Q: The target is [ribosomal protein bS18]-alanine N-acetyltransferase from Betaproteobacteria.

Target sequence: MILRPVAYNELPELASLDARANRSPWSLFSYQQSASQPQHQIIGAYDEGGELLGACVFSQVLDEGEILQLCIRYEKQRNGYAYQLLEQICNDLREQQVNQIFLEVMVGNLAAINLYHKIGFNVISTRKNYYNVNGKYIDALVMAKQL

Starting minibinder: DEEKREILKEILEEVIDAQNEIYDIIKEFLEKGNEPSESTPEVRKLYRFYKRLHRIKKFLIRIIDQ

Here is the predicted structure of the unmutated complex.
Amino acid sequence: MILRPVAYNELPELASLDARANRSPWSLFSYQQSASQPQHQIIGAYDEGGELLGACVFSQVLDEGEILQLCIRYEKQRNGYAYQLLEQICNDLREQQVNQIFLEVMVGNLAAINLYHKIGFNVISTRKNYYNVNGKYIDALVMAKQL
Amino acid sequence: DEEKREILKEILEEVIDAQNEIYDIIKEFLEKGNEPSESTPEVRKLYRFYKRLHRIKKFLIRIIDQ
């Protein structure tokens, strides 16, 4: 698995991958807006043949980081790629003097919550009715990891 | 509807522009030799405003992407 920045012209493929991979996917528009922000990075995971396996969008401001979006190609899920990608990002941020990383996740997204716990994130608060999925409001967990 | 979503995208762009302006000011403080852990009360206050805009930005993205 090779990690590198996702190029701007790869964002349509990333958005298509995300749409199949997540219950709350980012649109191409959202990826493009993120790519225009200097504090954001979009890091992709690629196989030996150069196929995009997934990506993580994260930000860094001062000594804090945030995971904004994470997706792994649907057919490649449950192979440890998300774990490996996040672990490397956390290590890179630690080397850049980030001491805390945050994220938000839907309460019902048990697979993601379990992954984040395994990496060392812990729940620090709850945001009531944070998500609206087809008229149903769903809480978000705010999770943090100390680096 | 499509018209409402276009209005939200315009608002999102304004929020992003404001957030980037704050980030540029914070970055300038860091480039003057300040470390993240040594941020001044003024920089921390700017970061609080940055975070408020950040929450609005994420809210708008969630609505637009629905």
């Amino acid at each position: 698995m090779i990690l590198r920045p996702v190029a701007y012209n790869e964002l349509p493929e990333l958005a298509s991958l995300d749409a199949r991979a997540n219950r709350s996917p980012w649109s191409l528009f959202s990826y493009q807006q993120s790519a225009s922000q200097p504090q954001h990075q979009i890091i992709g995971a690629y196989d030996e043949g150069g196929e995009l396996l997934g990506a993580c969008v994260f930000s860094q401001v001062l000594d804090e980081g945030e995971i904004l979006q994470l997706c792994i190609r649907y057919e490649k899920q449950r192979n440890g790629y998300a774990y490996q990608l996040l672990e490397q990002i956390c290590n890179d941020l630690r080397e850049q003097q980030v001491n805390q990383i945050f994220l938000e996740v839907m309460v019902g997204n048990l697979a993601a919550i379990n992954l984040y716990h395994k990496i060392g994130f812990n729940v620090i608060s709850t945001r009531k009715n944070y998500y609206n999925v087809n008229g149903k409001y769903i809480d978000a967990l705010v999770m943090a990891k100390q680096l | 509807d499509e018209e409402k979503r276009e209005i939200l995208k315009e608002i999102l762009e304004e929020v992003i522009d404001a957030q980037n302006e704050i980030y540029d000011i914070i970055k300038e403080f860091l480039e003057k030799g300040n470390e993240p852990s040594e941020s001044t009360p003024e920089v921390r206050k700017l970061y609080r405003f940055y975070k408020r805009l950040h929450r609005i930005k994420k809210f708008l993205i969630r609505i637009i992407d629905q």

All structures and binding outcomes here are computed, not measured.

Binder Lys58 forms salt bridges with target Glu66 and Glu104. What does K58R do?

A: It is predicted to be harmless, but is not adopted. Arginine keeps the bridges and reaches target Leu68, suggesting either positive side chain suits this acidic spot.

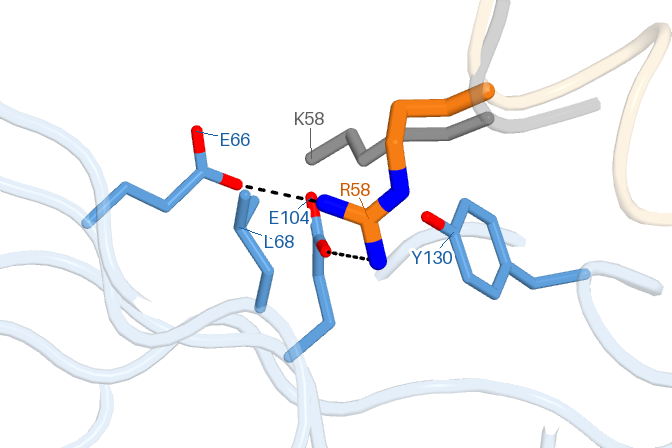
K58R beside target Glu66, Leu68 and Glu104, with the old side chain gray, the new one orange and target residues blue. The close-ups each come from a single predicted structure, whose polar contacts are dashed; only those that persist from model to model count as bonds in the text.

Q: What about Y23W+H54S? The tyrosine lies against target Pro38, Gln39 and Val61, and the histidine hydrogen-bonds to Glu66.

A: Predicted binding is similar, so the working design stays. Tryptophan covers the same patch, while serine makes no lasting contact, hinting that the histidine's bond is dispensable.

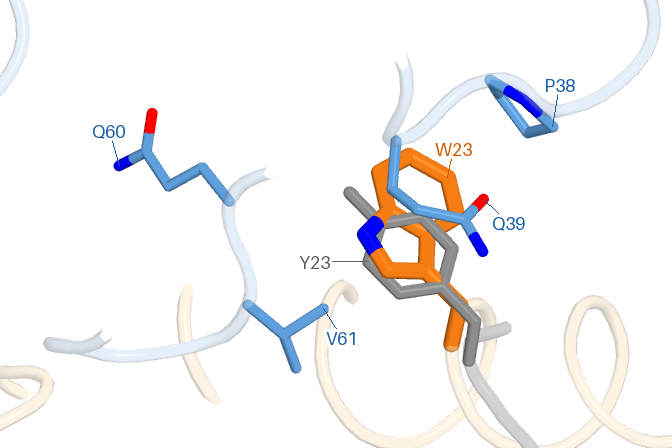
Y23W with target Pro38, Gln39 and Val61.

Q: Binder Tyr47 rests on target Val61, Leu62 and Glu64, hydrogen-bonding to the last. How does Y47W+K58L fare, also replacing the salt-bridging lysine?

A: It is predicted to bind far worse. Tryptophan loses target Glu64, and leucine touches Leu68 but cannot pair with the glutamates. Lost charge, added bulk or both could be responsible.

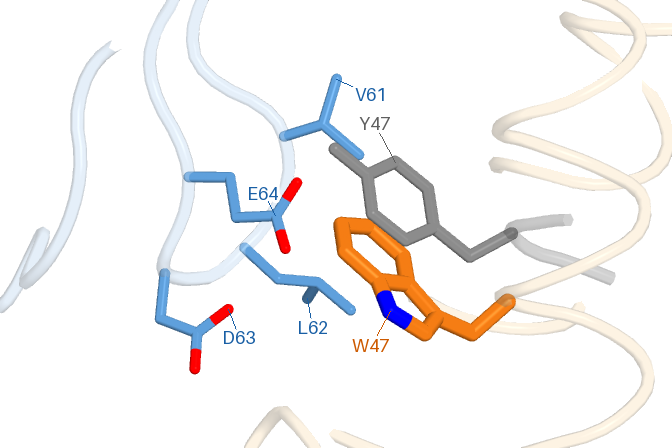
Y47W with target Val61, Leu62 and Glu64.

Q: Binder Arg55 has no steady partner on the target. What happens with R55D?

A: The prediction is about level, and arginine stays. Aspartate pairs with target Arg127, and binder Lys51 with target Glu64, without evident benefit.

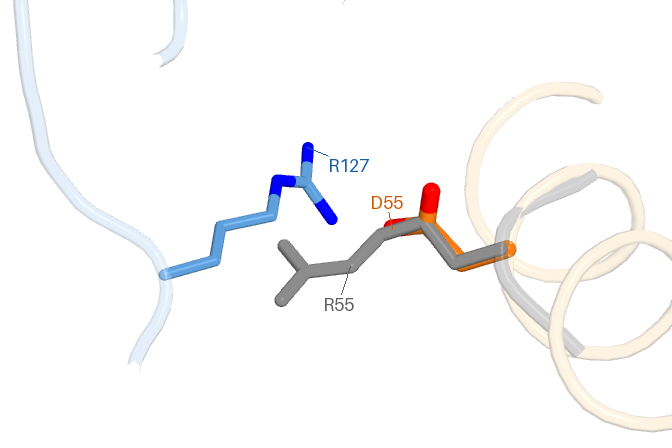
R55D with target Arg127.

Q: And H54F+K57R? The histidine hydrogen-bonds to target Glu66, the lysine to Gln37 and His40.

A: This design comes out behind in the prediction. Phenylalanine meets target His40 and Leu68, while arginine holds only Gln37. The new packing may not repay the lost hydrogen bonds.

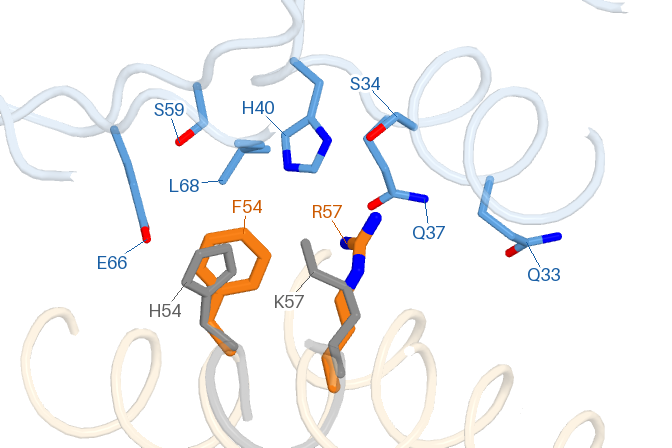
H54F+K57R with target Gln37, His40, Glu66 and Leu68.

Q: Binder Pro36, in the loop, touches target Leu62 and Asp63, while binder Ile64 touches target Phe29. What of P36E+I64K?

A: It is predicted to bind more weakly. Glutamate finds no stable contact, and lysine still lies on target Phe29, where a charged side chain is plausibly a poorer match for the aromatic ring.

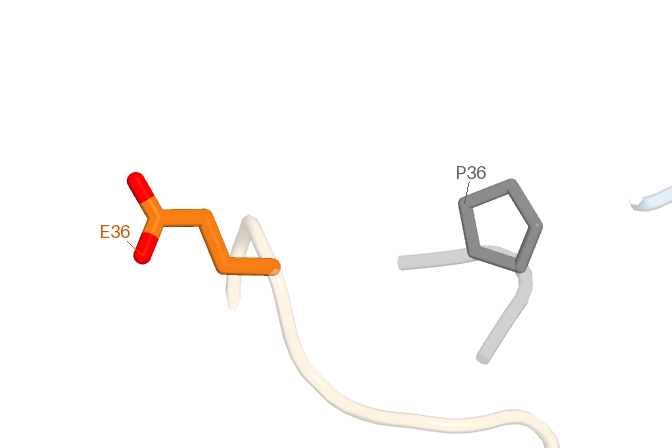
P36E, with the old binder laid onto the new pose.

Q: How about E13K+Y47F+R48K? The glutamate grazes target Gln33, the tyrosine hydrogen-bonds to Glu64 beside Val61 and Leu62, and the arginine has no steady contact.

A: It is predicted to bind better and becomes the working design. Phenylalanine keeps the packing without the hydroxyl, and neither new lysine engages the target. Binder Ser39 and Arg44 now reach target Leu62, and binder Lys51 pairs with target Glu64. A closer fit here may explain the gain, though no single substitution can be credited.

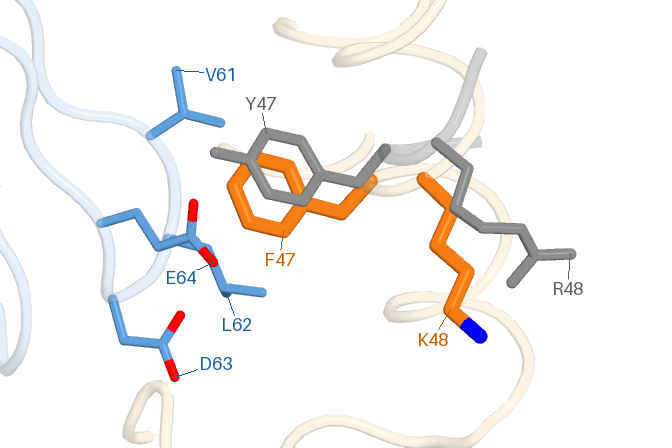
Y47F+R48K with target Val61, Leu62 and Glu64.

Q: Binder Asn20 brushes target Pro38 and Gln39, and binder Arg55 now sits near the similarly charged target Arg127. What does N20S+R55E give?

A: It comes out ahead in the prediction and is carried forward. Serine makes no steady contact; glutamate bridges to target Arg127, despite nearby Glu104. Turning repulsion into attraction may help, but aspartate made that bridge earlier without a gain, so the explanation is incomplete.

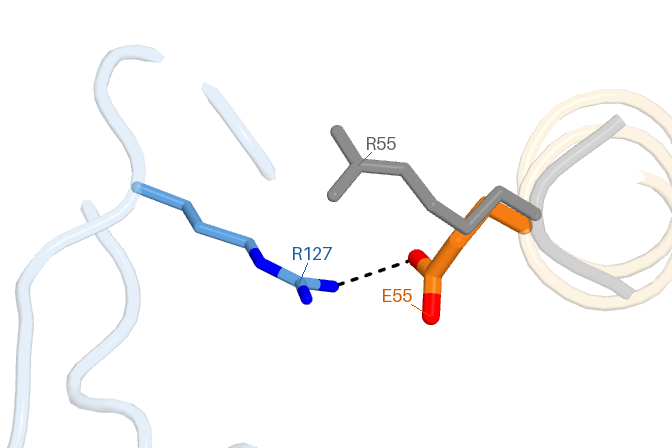
R55E with target Arg127.

Q: Binder Ile16, in the first helix, leans on target Gln37. Does I16L matter?

A: It is predicted to be harmful. Leucine still meets target Gln37, but binder Asp65 loses some contact with target Ser27. Different branching may shift the binder; the local contacts offer no explanation.

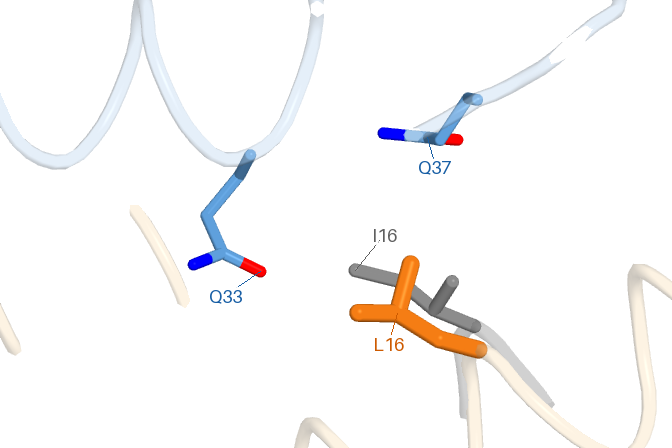
I16L with target Gln33 and Gln37.

Q: And Y23I+R62Y? The tyrosine covers target Pro38, Gln39 and Val61, and the arginine hydrogen-bonds to Tyr130's backbone and side chain.

A: The pair is predicted to bind worse. Isoleucine retains only target Gln39, and the new tyrosine moves to Tyr131 and the Asn132 backbone. Either the reduced coverage or the loss of Tyr130 could matter.

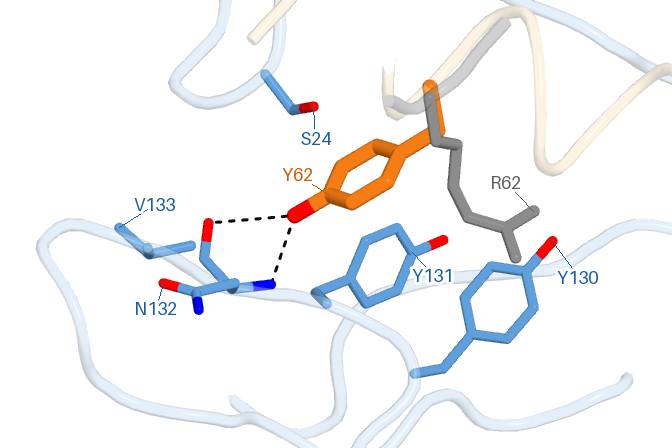
R62Y with target Tyr130, Tyr131 and Asn132.

Q: What about P36S+F47H+K57R? The proline touches target Leu62, Asp63 and Gln97, the phenylalanine Val61, Leu62 and Glu64, and the lysine Gln37 and His40.

A: It falls behind in the prediction. Serine disengages, arginine only skims the target, and histidine keeps the ring's neighbors. A more polar ring on hydrophobic residues and the missing lysine hydrogen bonds are both plausible costs.

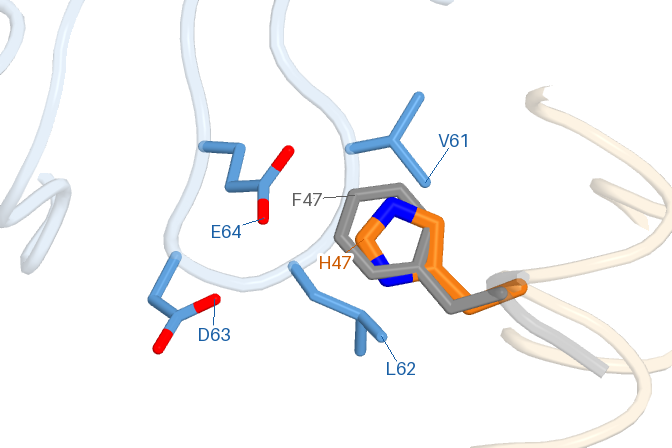
F47H with target Val61, Leu62 and Glu64.

Q: What does Y23D alone do to the tyrosine's patch on target Pro38, Gln39 and Val61?

A: The design is predicted to bind much more weakly. Aspartate hydrogen-bonds to target Gln39 but abandons Pro38 and Val61, and binder Ile26 and Pro36 also lose contacts. A broad ring probably helps seat this whole region.

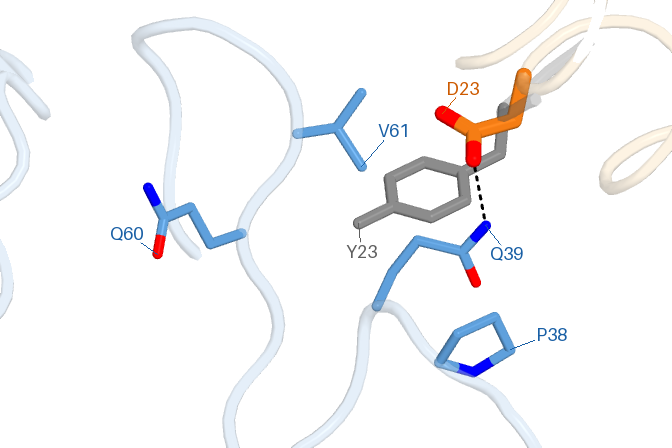
Y23D with target Pro38, Gln39 and Val61.

Q: How does I26V+F47W+R62Y do? The isoleucine and phenylalanine share target Val61 and Leu62, the ring also meets Glu64, and the arginine holds Tyr130.

A: It comes out far behind in the prediction. Valine scarcely reaches target Leu62, tryptophan loses Glu64, and tyrosine again trades Tyr130 for Tyr131 and Asn132. Both designs with binder Trp47 fare poorly, suggesting excess bulk, although neither isolates it.

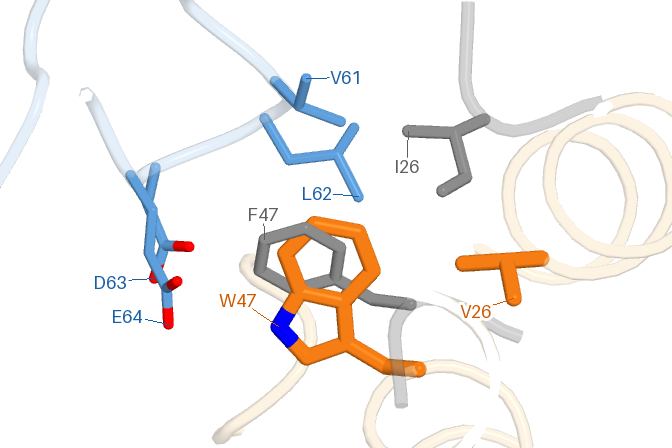
I26V+F47W with target Val61, Leu62 and Glu64.

Q: And F47K+H54R+K57S, changing the ring on target Val61, Leu62 and Glu64 and the hydrogen-bond partners of Glu66, Gln37 and His40?

A: Together they are predicted to be harmful. Lysine forms salt bridges with target Asp63 and Glu64, and arginine with Glu66, but lysine misses Val61 and serine holds nothing. The charge pairs apparently cannot make up for those losses.

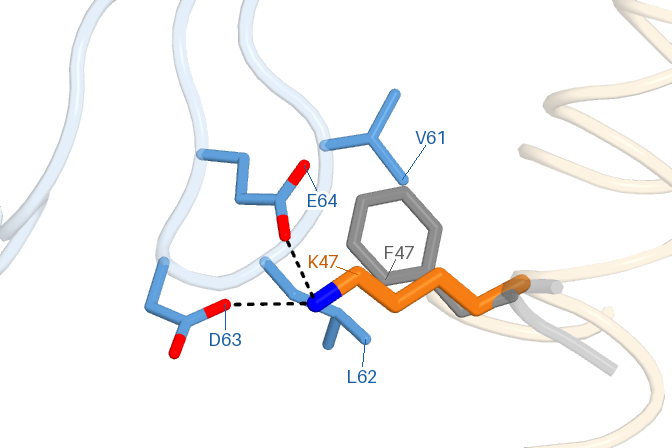
F47K with target Val61, Leu62, Asp63 and Glu64.

Q: Binder Tyr50 hydrogen-bonds to target Gln39 and lies against it and Val61. What follows from Y50R?

A: It is predicted to bind far worse. Arginine keeps only target Val61, and binder Tyr23 and Ile26 lose packing too. The tyrosine likely supports this cluster with its ring while anchoring it with its hydroxyl.

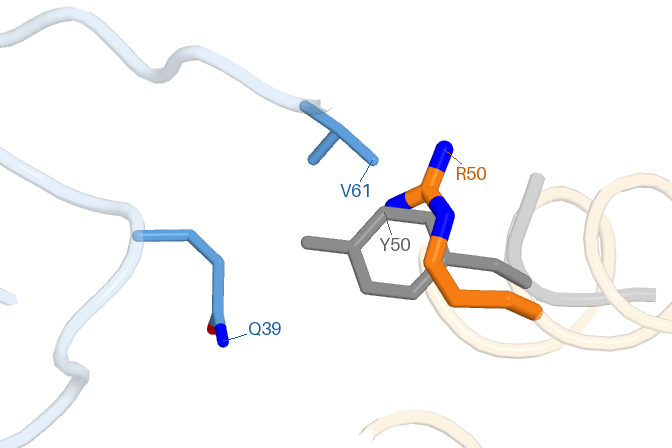
Y50R with target Gln39 and Val61.

Q: What of Q19V+P36R? The glutamine grazes target Gln37 and Gln39, and the proline sits on Leu62, Asp63 and Gln97.

A: They are predicted to be harmless, though neither is kept. Valine remains marginal and arginine has no steady partner. The proline's contacts thus seem dispensable, pointing toward the accompanying substitutions in earlier designs that replaced it.

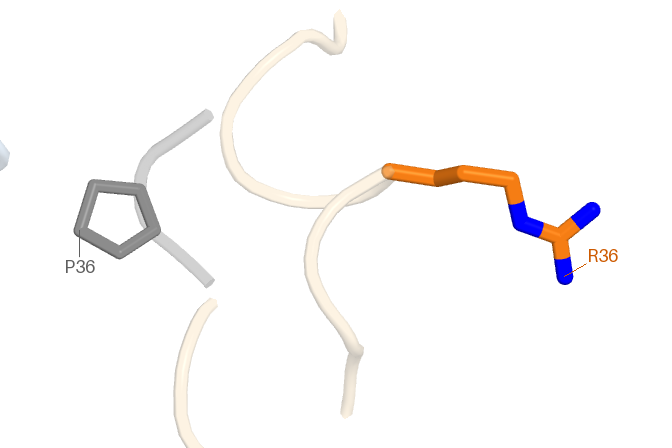
P36R, with the old binder laid onto the new pose.

Q: Binder Ile61 hardly reaches target Ser30. How about F47M+I61V, which also replaces the ring on target Val61, Leu62 and Glu64?

A: Predicted binding is about the same, and the working design stands. Valine touches target Trp26, while methionine keeps Val61 and Leu62, suggesting that hydrophobic cover matters more than touching Glu64.

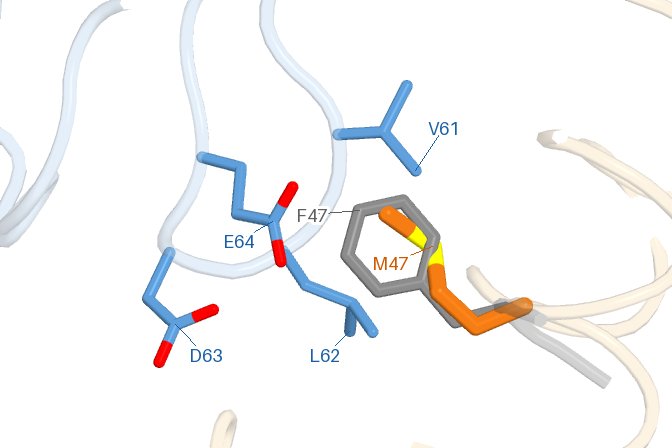
F47M with target Val61, Leu62 and Glu64.

Q: And I61L alone, at that same light contact with target Ser30?

A: It is predicted to bind more tightly and joins the working design. Leucine settles against target Phe29 and Ser30, its branching probably placing nonpolar atoms where isoleucine and valine do not reach.

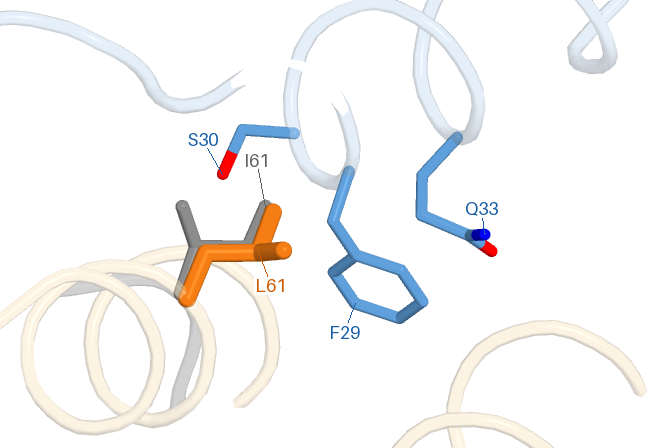
I61L with target Phe29, Ser30 and Gln33.

Q: The binder's terminal Gln66 touches and hydrogen-bonds to target Asn132. What does Q66T do?

A: The prediction barely changes, so glutamine stays. Threonine keeps the contact without the hydrogen bond, which probably contributes little at the chain's end.

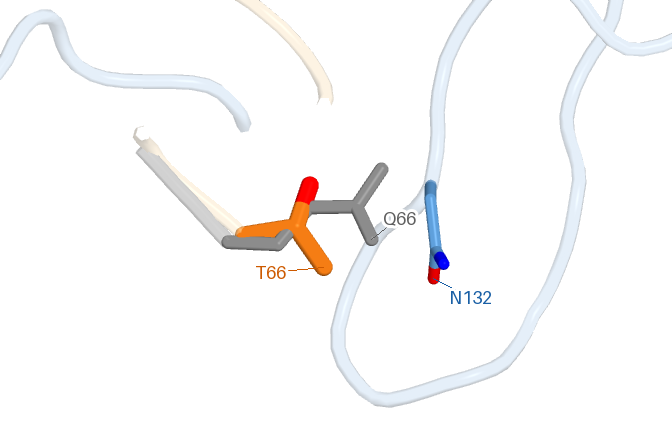
Q66T with target Asn132.

Q: Which design is best overall?

A: The one carrying E13K+N20S+Y47F+R48K+R55E+I61L. It is predicted to bind far better than the start, with a confidently modelled interface.

Final sequence: DEEKREILKEILKEVIDAQSEIYDIIKEFLEKGNEPSESTPEVRKLFKFYKRLHEIKKFLLRIIDQ

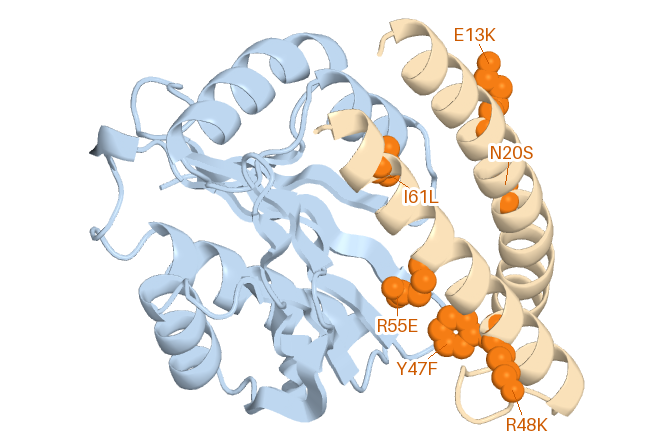
The final complex, with the target pale blue, the binder pale orange and side chains that differ from the start as orange spheres.

Q: What does this target want from a binder?

A: The predictions favor hydrophobic cover over target Val61 and Leu62, extending to Pro38 and Gln39. The binder supplies it through a large aromatic at position 23, Tyr50, Ile26, and phenylalanine or perhaps methionine at 47. Around target Phe29, they favor binder Leu61 alongside Leu12 and Ile64.

Among polar contacts, they favor a positive binder residue at 58 facing target Glu66 and Glu104, and possibly binder Glu55 facing target Arg127. Binder Lys57 and Arg62 appear worth keeping for their hydrogen bonds to target Gln37, His40 and Tyr130, though neither is changed alone.

The predictions argue against aspartate at binder position 23, arginine at 50 and leucine at 16, and, less certainly, tryptophan, histidine or lysine at 47. Overall, they favor preserving well-fitted packing over trading it for extra salt bridges.